# Fitting a nanobody to PTPN20

The target is human tyrosine-protein phosphatase non-receptor type 20 (PTPN20): IMQEFMALELKNLPGEFNSGNQPSNREKNRYRDILPYDSTRVPLGKSKDYINASYIRIVNCGEEYFYIATQGPLLSTIDDFWQMVLENNSNVIAMITREIEGGIIKCYHYWPISLKKPLELKHFRVFLENYQILQYFIIRMFQVVEKSTGTSHSVKQLQFTKWPDHGTPASADSFIKYIRYARKSHLTGPMVVHCSAGIGRTGVFLCVDVVFCAIVKNCSFNIMDIVAQMREQRSGMVQTKEQYHFCYDIVLEV

The starting binder is a 124-residue nanobody: QVQLQESGGGLVQPGGSLRLSCAASGFTFSSYRMSWVRQAPGEGREWVSSISSSGGSTDYADSVKGRFTIARDNVKNTLYLLMDSLKSDDTAVYYCAKEGSSTSDSSPDSFDSWGQGTQVTVSS

Backbone model:
């Protein structure tokens, strides 16, 4: 396990970060050093505007699993985030962070605060229709209405609330349950997955989701290969050796 | 047939206390993890607290930690919730919930049985 992670860290991957590094886009990045590759970044609209987000396609046993890995939205990028979700027809958002951890803002509150008042965006209105607070994660059901057409789109947000400030969860069972529910909830578009930076906890989620799907199909899998595929499409996915080890720990629990 | 019956709700002033009870029958109570869940009018459902089958392990939602205490009596087949320092935000119907048999399914929770609930109202 350790040697595999070191090999992934030493691999020299070609790719450019020109869009994220443009001065006009600097304020759209939560972390200046965590950027999407130009080749896999998620464009916004016809002008292909910038958001810190990457398409991730993982192939295992002839099946393709499609995700968007992204940072936790900033106050200034909330409109862009919802535009991305809708333009890609995503119906699931997996949020693997609390808004504030250890006194530090990890992700802005980018959804409607209450059942009574929608979030007003430039082209959309987002309604919170229902929510359920569980022991380890929160389920929120949104309706997003496009103002110009009146067309609506259903989005389910699943916020995992028990990832510790440092390290990995002590209880793998809760995270397993969370991932399985997220996969069961998926209907359309890529699954949108974010934490704070969109590479660490996000990488663990993607890896374990692919492995669980392989197990259900009685198919082989290779965690190192899955993480290698992710890293080709968004730099630094599965950020630490502890996170990499946790991917194996979760699988052994199943 | 599993039956869960909550009692002990009522009207209380802010800062007050209540003790909720849940009488359980129709299953081996001591073999199952038990939980309290609440729902205020016009709001979503919220997990409050859980206790292991033996009573040795407890967990609480951040919104109630330090104010509520979950307990069980495996001789009397009764689950309790002791609520202190009550706030208007604690106004809700409180439900007793039984954890079911574990499955590999993607159910959002593992509860297979619920009581009818007991109303707690904290008037400001």
């Amino acid at each position: 396990i350790m040697q595999e992670f070191m090999a992934l860290e030493l691999k020299n991957l070609p790719g450019e970060f020109n869009s994220g590094n443009q001065p006009s886009n600097r304020e759209k990045n939560r972390y200046r050093d965590i950027l999407p590759y130009d080749s896999t970044r998620v464009p916004l609209g016809k002008s292909k505007d910038y958001i810190n987000a990457s398409y991730i396609r993982i192939v295992n046993c002839g099946e393709e699993y499609f995700y968007i890995a992204t940072q936790g939205p900033l106050l200034s990028t909330i409109d862009d985030f919802w535009q991305m979700v809708l333009e890609n027809n995503s119906n699931v958002i997996a949020m693997i962070t609390r808004e504030i951890e250890g006194g530090i803002i990890k992700c802005y509150h980018y959804w409607p605060i209450s059942l009574k008042k929608p979030l007003e965006l430039k082209h959309f209105r987002v309604f919170l229709e229902n929510y359920q607070i569980l022991q380890y994660f929160i389920i929120r059901m949104f309706q997003v209405v496009e103002k110009s057409t009146g067309t609506s789109h259903s989005v389910k947000q699943l916020q995992f609330t028990k990832w510790p400030d440092h390290g990995t969860p002590a209880s793998a069972d809760s995270f397993i349950k969370y991932i399985r529910y997220a996969r069961k909830s998926h209907l359309t578009g890529p699954m949108v997955v974010h934490c704070s930076a969109g590479i660490g906890r996000t990488g663990v989620f993607l890896c374990v989701d692919v492995v669980f799907c392989a197990i259900v199909k009685n198919c082989s899998f290779n965690i190192m290969d899955i993480v290698a595929q992710m890293r080709e499409q968004r730099s630094g996915m599965v950020q630490t050796k502890e996170q990499y080890h946790f991917c194996y720990d979760i699988v052994l629990e199943v | 047939q599993v039956q869960l019956q909550e009692s002990g709700g009522g009207l209380v002033q802010p800062g007050g206390s209540l003790r909720l009870s849940c009488a359980a029958s129709g299953f081996t109570f001591s073999s199952y993890r038990m939980s309290w869940v609440r729902q205020a009018p016009g709001e979503g459902r919220e997990w409050v607290s859980s206790i292991s089958s033996s009573g040795g392990s407890t967990d609480y939602a951040d919104s109630v930690k330090g104010r509520f205490t979950i307990a069980r009596d495996n001789v009397k087949n009764t689950l309790y919730l002791l609520m202190d320092s009550l706030k208007s935000d604690d106004t809700a119907v409180y439900y007793c919930a039984k954890e079911g048999s574990s499955t590999s399914d993607s159910s959002p929770d593992s509860f297979d049985s619920w009581g009818q609930g007991t109303q707690v109202t904290v008037s400001s």

At the site, the binder's framework hydrogen-bonds to a target strand at Tyr131 and Ile133, and its Trp47 rests against target Leu134 and Gln135. Binder Arg33 and Asp59 hydrogen-bond to that glutamine. The binder's CDR3 loop, which includes positions 99 to 111, lies beside the target helix bearing Lys177, Arg180, Tyr181 and Lys184.

Numbering is sequential along each chain and follows no antibody scheme. Every structure and outcome here is computed, not measured. Each candidate is built on the current lead, initially the starting binder, and its mutations are kept only if it takes over.

## S104L + S107L + S110Y

Does the S104L + S107L + S110Y candidate bind more tightly than the current lead?

Result: No, it is predicted to bind about as tightly. Binder Leu104 reaches target Phe212 and Val254, Leu107 meets Arg180 and Tyr181, and Tyr110 covers Leu134 and Phe137. However, the pose shifts and binder Ser106 and Pro108 lose their packing, which may offset the gains.

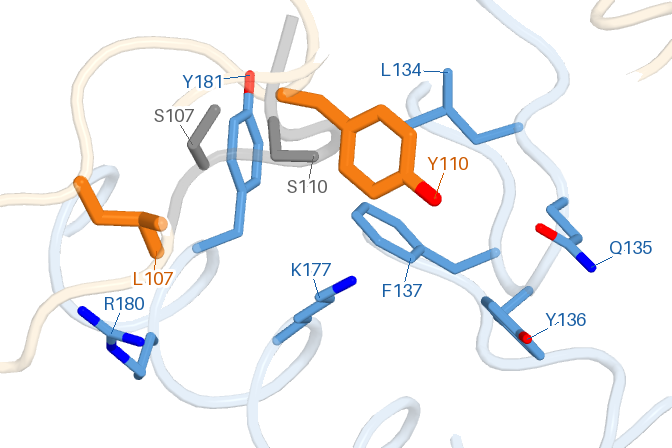
S110Y and S107L near target Leu134, Phe137, Arg180 and Tyr181, with the old binder laid onto the new pose, old side chains gray, new ones orange and target residues blue. These views use one predicted model apiece and draw its polar contacts as dashes; a bond that most other predictions lack is treated as absent in the text.

## S102W + D105Y

Can you tell whether S102W + D105Y damages the interface?

Result: Yes, predicted binding suffers greatly. Binder Tyr105 gains contact with target Ile215, Val216 and Val254, but Trp102 finds no stable partner. The binder shifts, loses packing at Ser106 and Pro108, and brings its Arg33 near target Lys177, where like charges may repel.

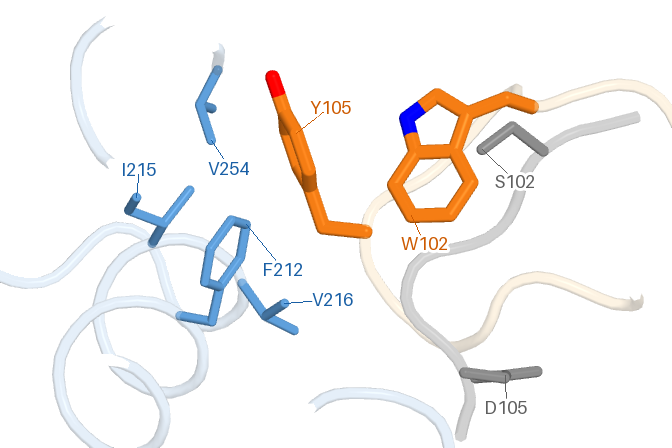
D105Y and S102W, overlaid in the new pose, with target Phe212, Ile215, Val216 and Val254.

## D59H

Would you say D59H makes binding tighter or looser?

Result: Far looser, the prediction says. Binder Asp59, in CDR2, hydrogen-bonds to target Gln135; with histidine there, no reliable pose emerges. The small carboxylate probably suits the glutamine's amide better than a bulkier ring does.

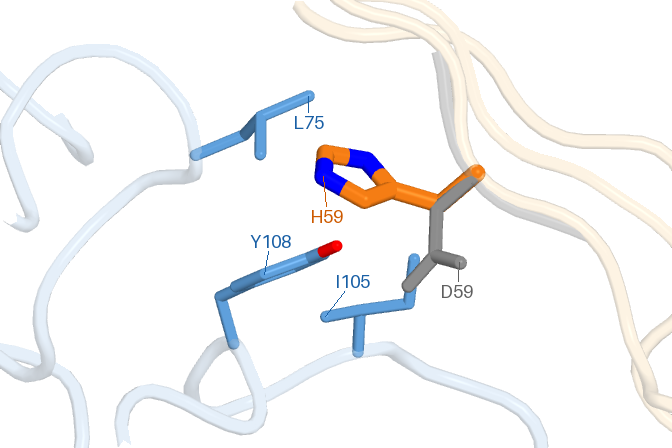
D59H, overlaid in the new pose, with target Leu75, Ile105 and Tyr108.

## S102W + S107Y

Does S102W + S107Y give a tighter hold than the current lead has?

Result: No, a weaker one is predicted. Both rings settle against target Lys177, which the serines hardly engage. Binder Pro108 leaves target Ile139 and Tyr181, and Ser106 leaves Lys184, perhaps a poor exchange.

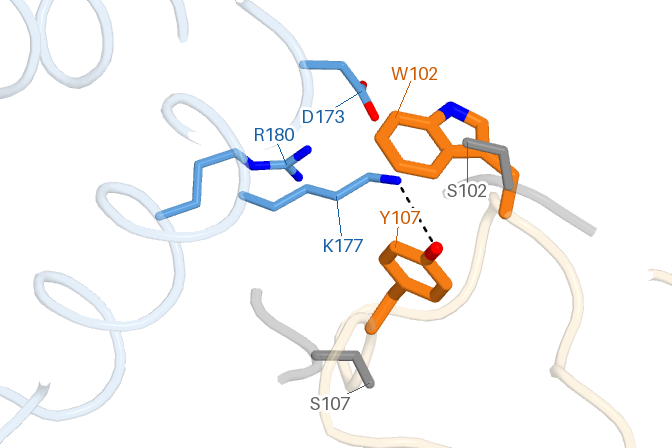
S107Y and S102W with target Asp173, Lys177 and Arg180.

## S50G + S104L + S110Y

Would you expect S50G + S104L + S110Y to harm the interface?

Result: No, modelled binding holds. Binder Tyr110 again covers target Leu134 and Phe137, Leu104 gains contact with Arg180, and S50G in CDR2 removes only a glancing touch on Gln135. Lost packing at binder Pro108 may cancel the additions.

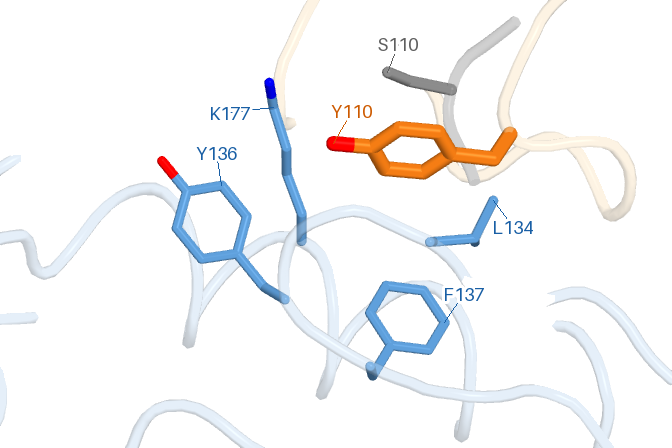
S110Y, overlaid in the new pose, with target Leu134, Tyr136, Phe137 and Lys177.

## S50G + S102W + S104L + S110Y

Does the S50G + S102W + S104L + S110Y candidate bind more tightly or more loosely?

Result: More tightly, by prediction, and it becomes the current lead. In a shifted pose, binder Trp102 lies against target Ile176, Lys177 and Arg180. Binder Leu104 makes a backbone hydrogen bond to Arg180 and reaches the target's hydrophobic Phe212, Ile215 and Val254, while Tyr110 covers Leu134 and Phe137. The serines they replace make little or no contact.

Only S102W separates this candidate from the previous one, so tryptophan helps here. Since it also appears in two weaker candidates, its benefit probably depends on the accompanying mutations.

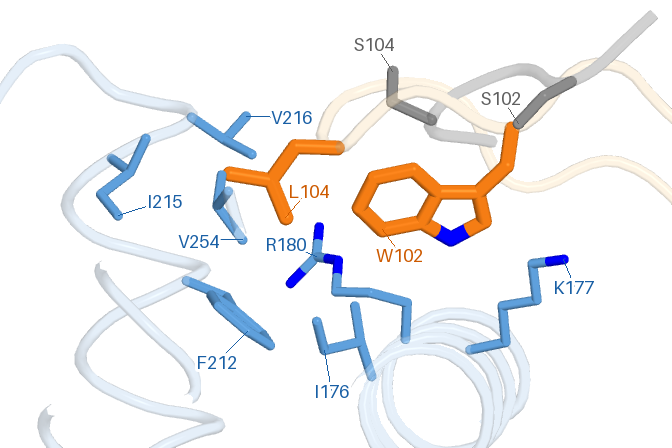
S104L and S102W with target Ile176, Lys177, Arg180, Phe212, Ile215 and Val254.

## L104M

Does L104M tighten binding?

Result: No, computed binding is about the same. Methionine keeps target Phe212 and Val254 but gives up leucine's contacts with Arg180 and Ile215. Either hydrophobic side chain seems to serve this patch.

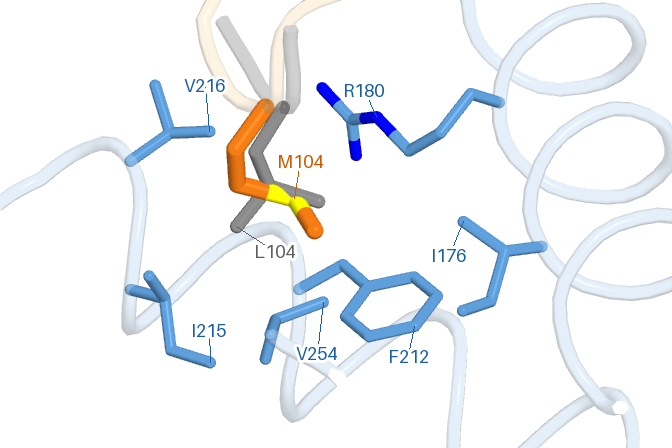
L104M with target Arg180, Phe212, Ile215 and Val254.

## S107K

Can you say whether S107K damages the interface?

Result: No, binding is expected to hold. Lysine only grazes target Lys184, where serine packs. Binder Asp105 and Pro108 pick up contacts with that residue, possibly offsetting losses such as the salt bridge from binder Glu99 to target Lys177.

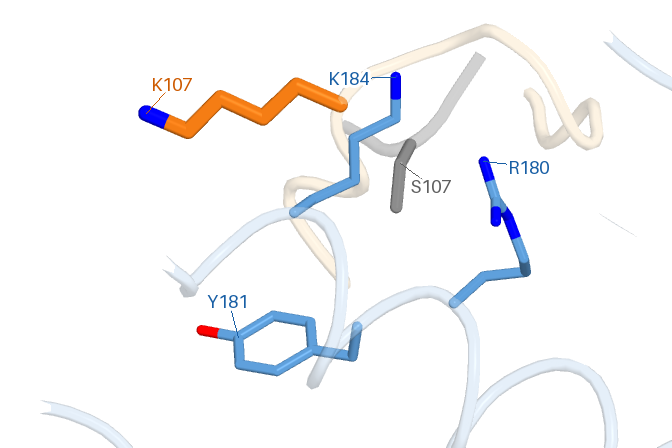
S107K with target Arg180, Tyr181 and Lys184.

## S101R + S107Y

Which way does S101R + S107Y move binding, tighter or looser?

Result: Neither; it is predicted to bind about as well. Binder Tyr107 extends serine's contact with target Lys184 to Lys177 and Tyr181, while position 101 stays unengaged. Binder Leu104 stops packing against target Arg180, perhaps evening the balance.

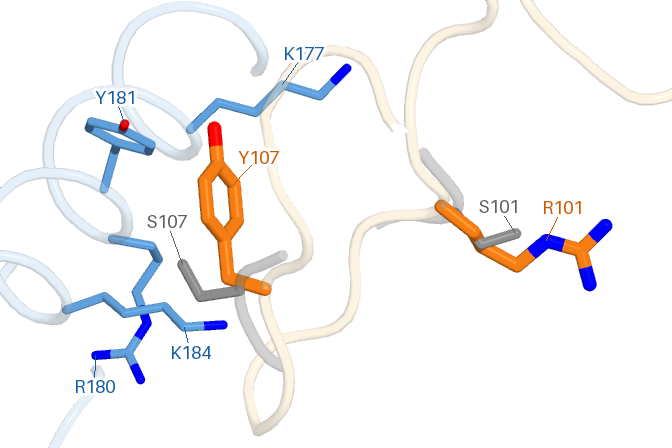
S107Y and S101R with target Lys177, Arg180, Tyr181 and Lys184.

## S107Y

Does the S107Y candidate bind more tightly than the current lead?

Result: Yes, slightly more tightly in the prediction, and it takes over. Tyrosine keeps serine's packing against target Lys184, adds a backbone hydrogen bond there, and both leans on and hydrogen-bonds to Arg180. The long carbon stems of these charged residues plausibly give the ring a resting surface.

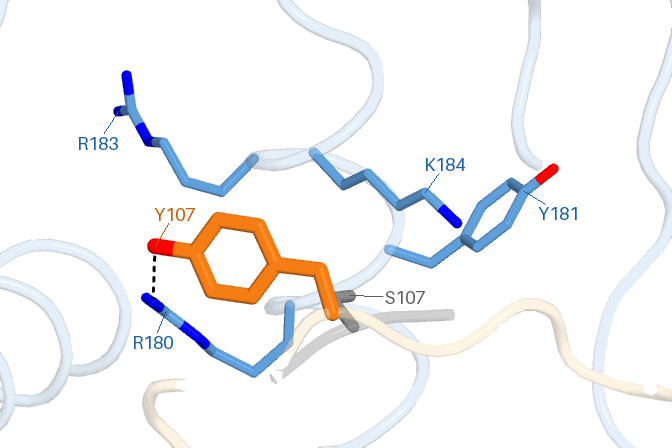
S107Y with target Arg180, Tyr181, Arg183 and Lys184.

## W102H + Y107W

Could you tell me whether W102H + Y107W hurts the interface?

Result: Yes, modelled binding suffers. Binder His102 merely brushes target Lys177, whereas Trp102 covers Ile176 and Lys177. Binder Trp107 still packs along the helix but lacks tyrosine's hydrogen bond to Arg180. The smaller ring at 102 is a plausible cause, though neither mutation is tested alone.

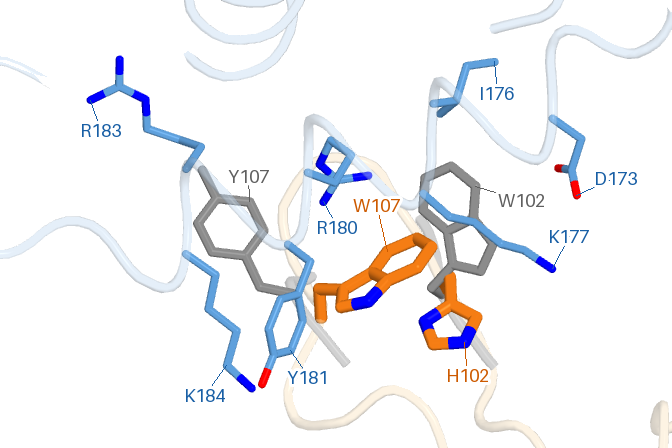
Y107W and W102H with target Ile176, Lys177, Arg180 and Lys184.

## S101R + D105Y

Is binding tighter with S101R + D105Y?

Result: No, it is predicted to be about as tight. Binder Tyr105 touches target Val216, as aspartate already does, and position 101 still has no lasting partner. Binder Leu104 gains Val216 but loses its backbone hydrogen bond to target Arg180.

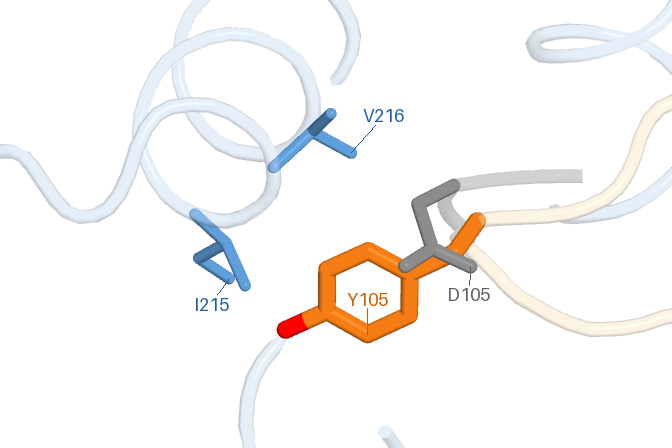
D105Y with target Ile215 and Val216.

## G100T + Y107L

Do you think G100T + Y107L damages the interface?

Result: No, computed binding holds. Binder Leu107 keeps the packing against target Arg180 and Lys184 and the backbone bond to Lys184, suggesting that tyrosine's hydrogen bond to Arg180 is dispensable. Neither residue at binder position 100 engages the target.

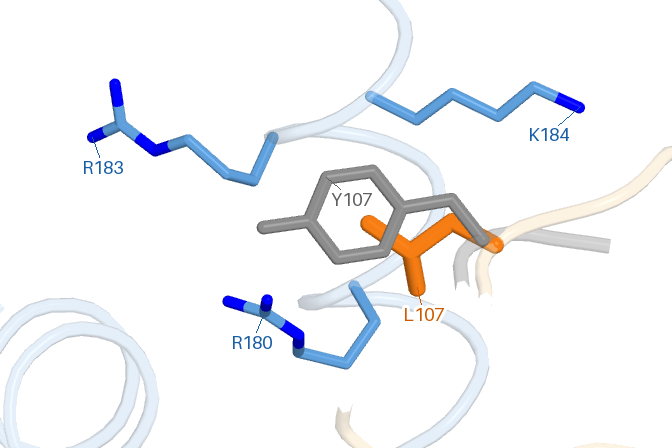
Y107L with target Arg180, Arg183 and Lys184.

## Y107D

Would you kindly tell me whether Y107D tightens or loosens binding?

Result: It loosens predicted binding, unfortunately. Aspartate retains the backbone hydrogen bond to target Lys184 but loses tyrosine's packing and its bond to Arg180. Even beside these positive residues, covering their stems appears to matter more than offering an opposite charge.

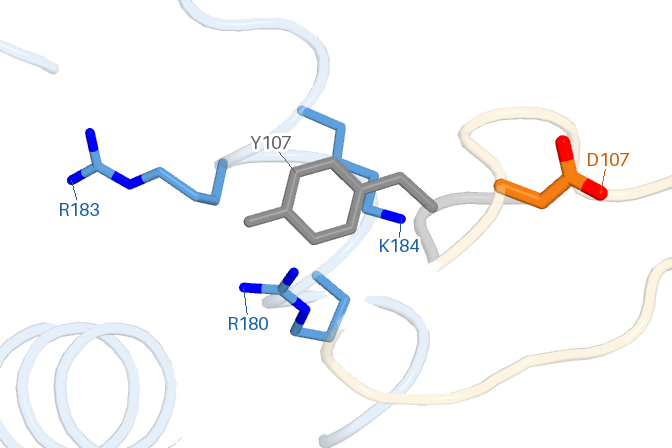
Y107D with target Arg180, Arg183 and Lys184.

## Y107I

Does the Y107I candidate hold the target more tightly?

Result: Yes, slightly, by prediction, and it becomes the current lead. Isoleucine preserves the packing against target Arg180 and Lys184 and the backbone bond, while dropping the hydrogen bond to Arg180. That fits a preference for nonpolar packing, though the contacts do not explain its edge over tyrosine.

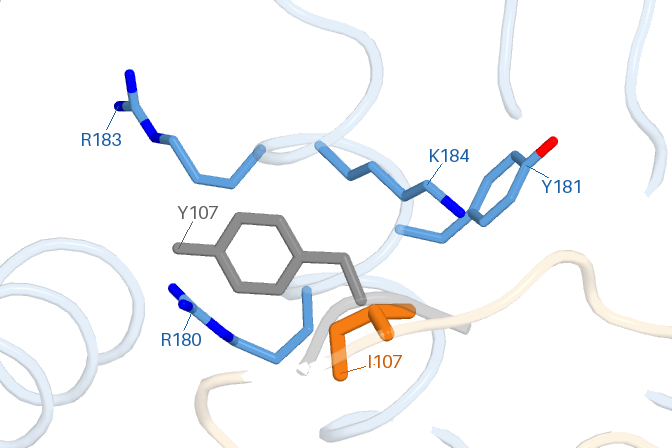
Y107I with target Arg180, Tyr181 and Lys184.

## S101R + D105Y + S106E + I107L

Can you judge whether S101R + D105Y + S106E + I107L harms the interface?

Result: No, predicted binding benefits slightly, and all four mutations are kept. Binder Leu107 adds target Tyr181 to isoleucine's contacts, Tyr105 stays on Val216, and positions 101 and 106 remain unengaged. Binder Pro108 and Tyr110 gain backbone hydrogen bonds to Tyr181, while target Lys184 loses its bond to Pro108 and its salt bridge to binder Asp109. Closer engagement of Tyr181 may help, but no single mutation can take the credit.

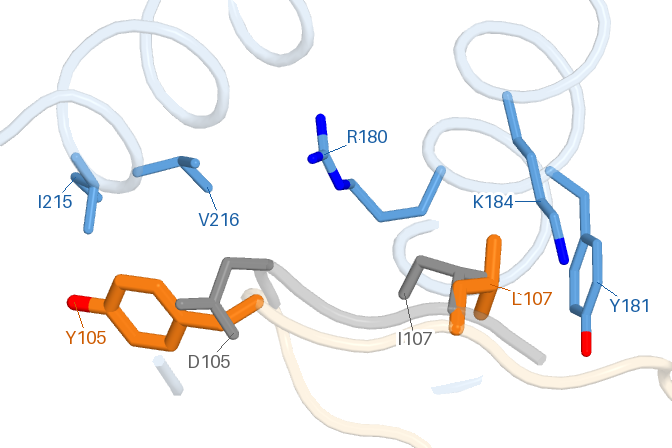
I107L and D105Y with target Arg180, Tyr181, Lys184 and Val216.

## G100A + R101S + E106D

Is binding tighter or looser with G100A + R101S + E106D?

Result: Neither; modelled binding is about the same. None of these binder positions steadily contacts the target before or after. Binder Leu104 slips off target Ile215 at no apparent cost.

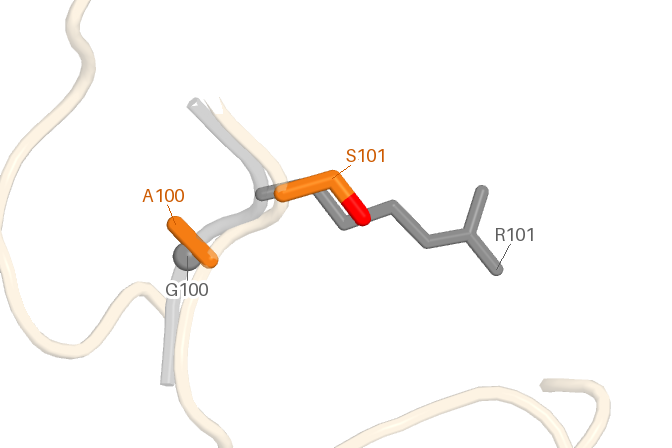
G100A and R101S, with no target residue near enough to draw.

## G100A + E106D + D109E

Does G100A + E106D + D109E bind more tightly than the current lead?

Result: No, about equal binding is expected. Binder Ala100 just reaches target Lys177, and position 106 stays free. Binder Glu109, like the aspartate it replaces, only skims target Tyr181 and Lys184.

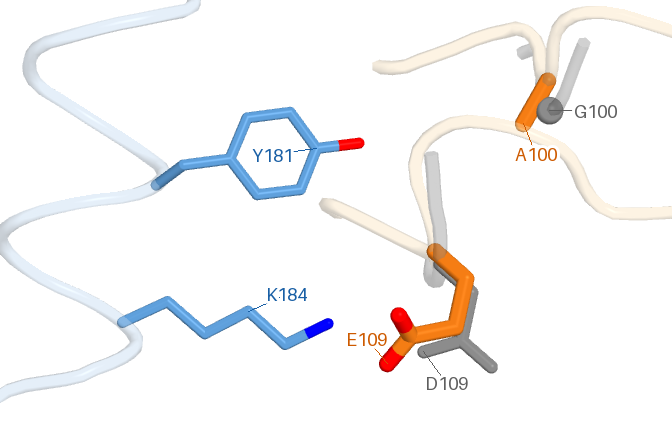
D109E and G100A with target Tyr181 and Lys184.

## G100A + E106D

Would you expect G100A + E106D to damage the interface?

Result: No, predicted binding holds. Neither binder position has a steady target partner before or after, which probably explains why these modest changes are tolerated.

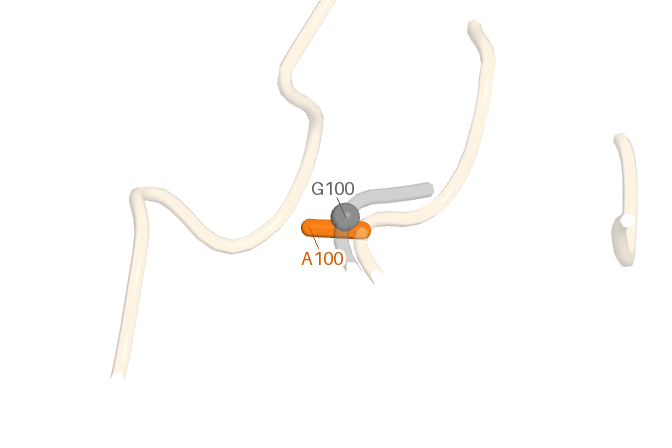
G100A, with no target residue near enough to draw.

## What does PTPN20 want from a binder?

The best design carries S50G + S101R + S102W + S104L + D105Y + S106E + S107L + S110Y and is predicted to bind far better than the start, with a confidently modelled interface.

Its sequence is: QVQLQESGGGLVQPGGSLRLSCAASGFTFSSYRMSWVRQAPGEGREWVSGISSSGGSTDYADSVKGRFTIARDNVKNTLYLLMDSLKSDDTAVYYCAKEGRWTLYELPDYFDSWGQGTQVTVSS

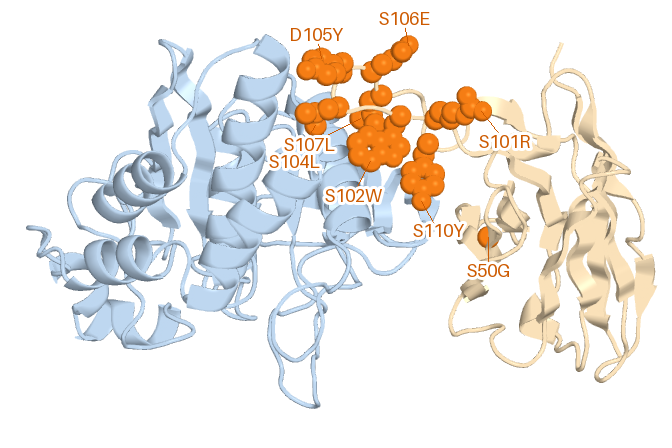
The whole final complex, with the target pale blue, the binder pale orange and side chains that differ from the start as orange spheres.

The predictions favor a binder whose framework residues 43 to 47 lie along target Tyr131 to Gln135, with binder Arg33 and Asp59 bonding to that glutamine.

In CDR3, they favor nonpolar side chains in combination: tryptophan at 102 against target Ile176 and Lys177, leucine or methionine at 104 against Phe212 and Val254, and tyrosine at 110 over Leu134 and Phe137. At binder position 107, leucine, isoleucine or tyrosine suits the stems of target Arg180 and Lys184, with only slight differences among them. Binder positions 100, 101, 106 and 109 tolerate the changes tried.

They disfavor histidine at binder position 59, aspartate at 107 and the pair W102H + Y107W. They also caution against adding large rings without regard to the rest of the binder: Trp102 improves predicted binding only when introduced with Gly50, Leu104 and Tyr110.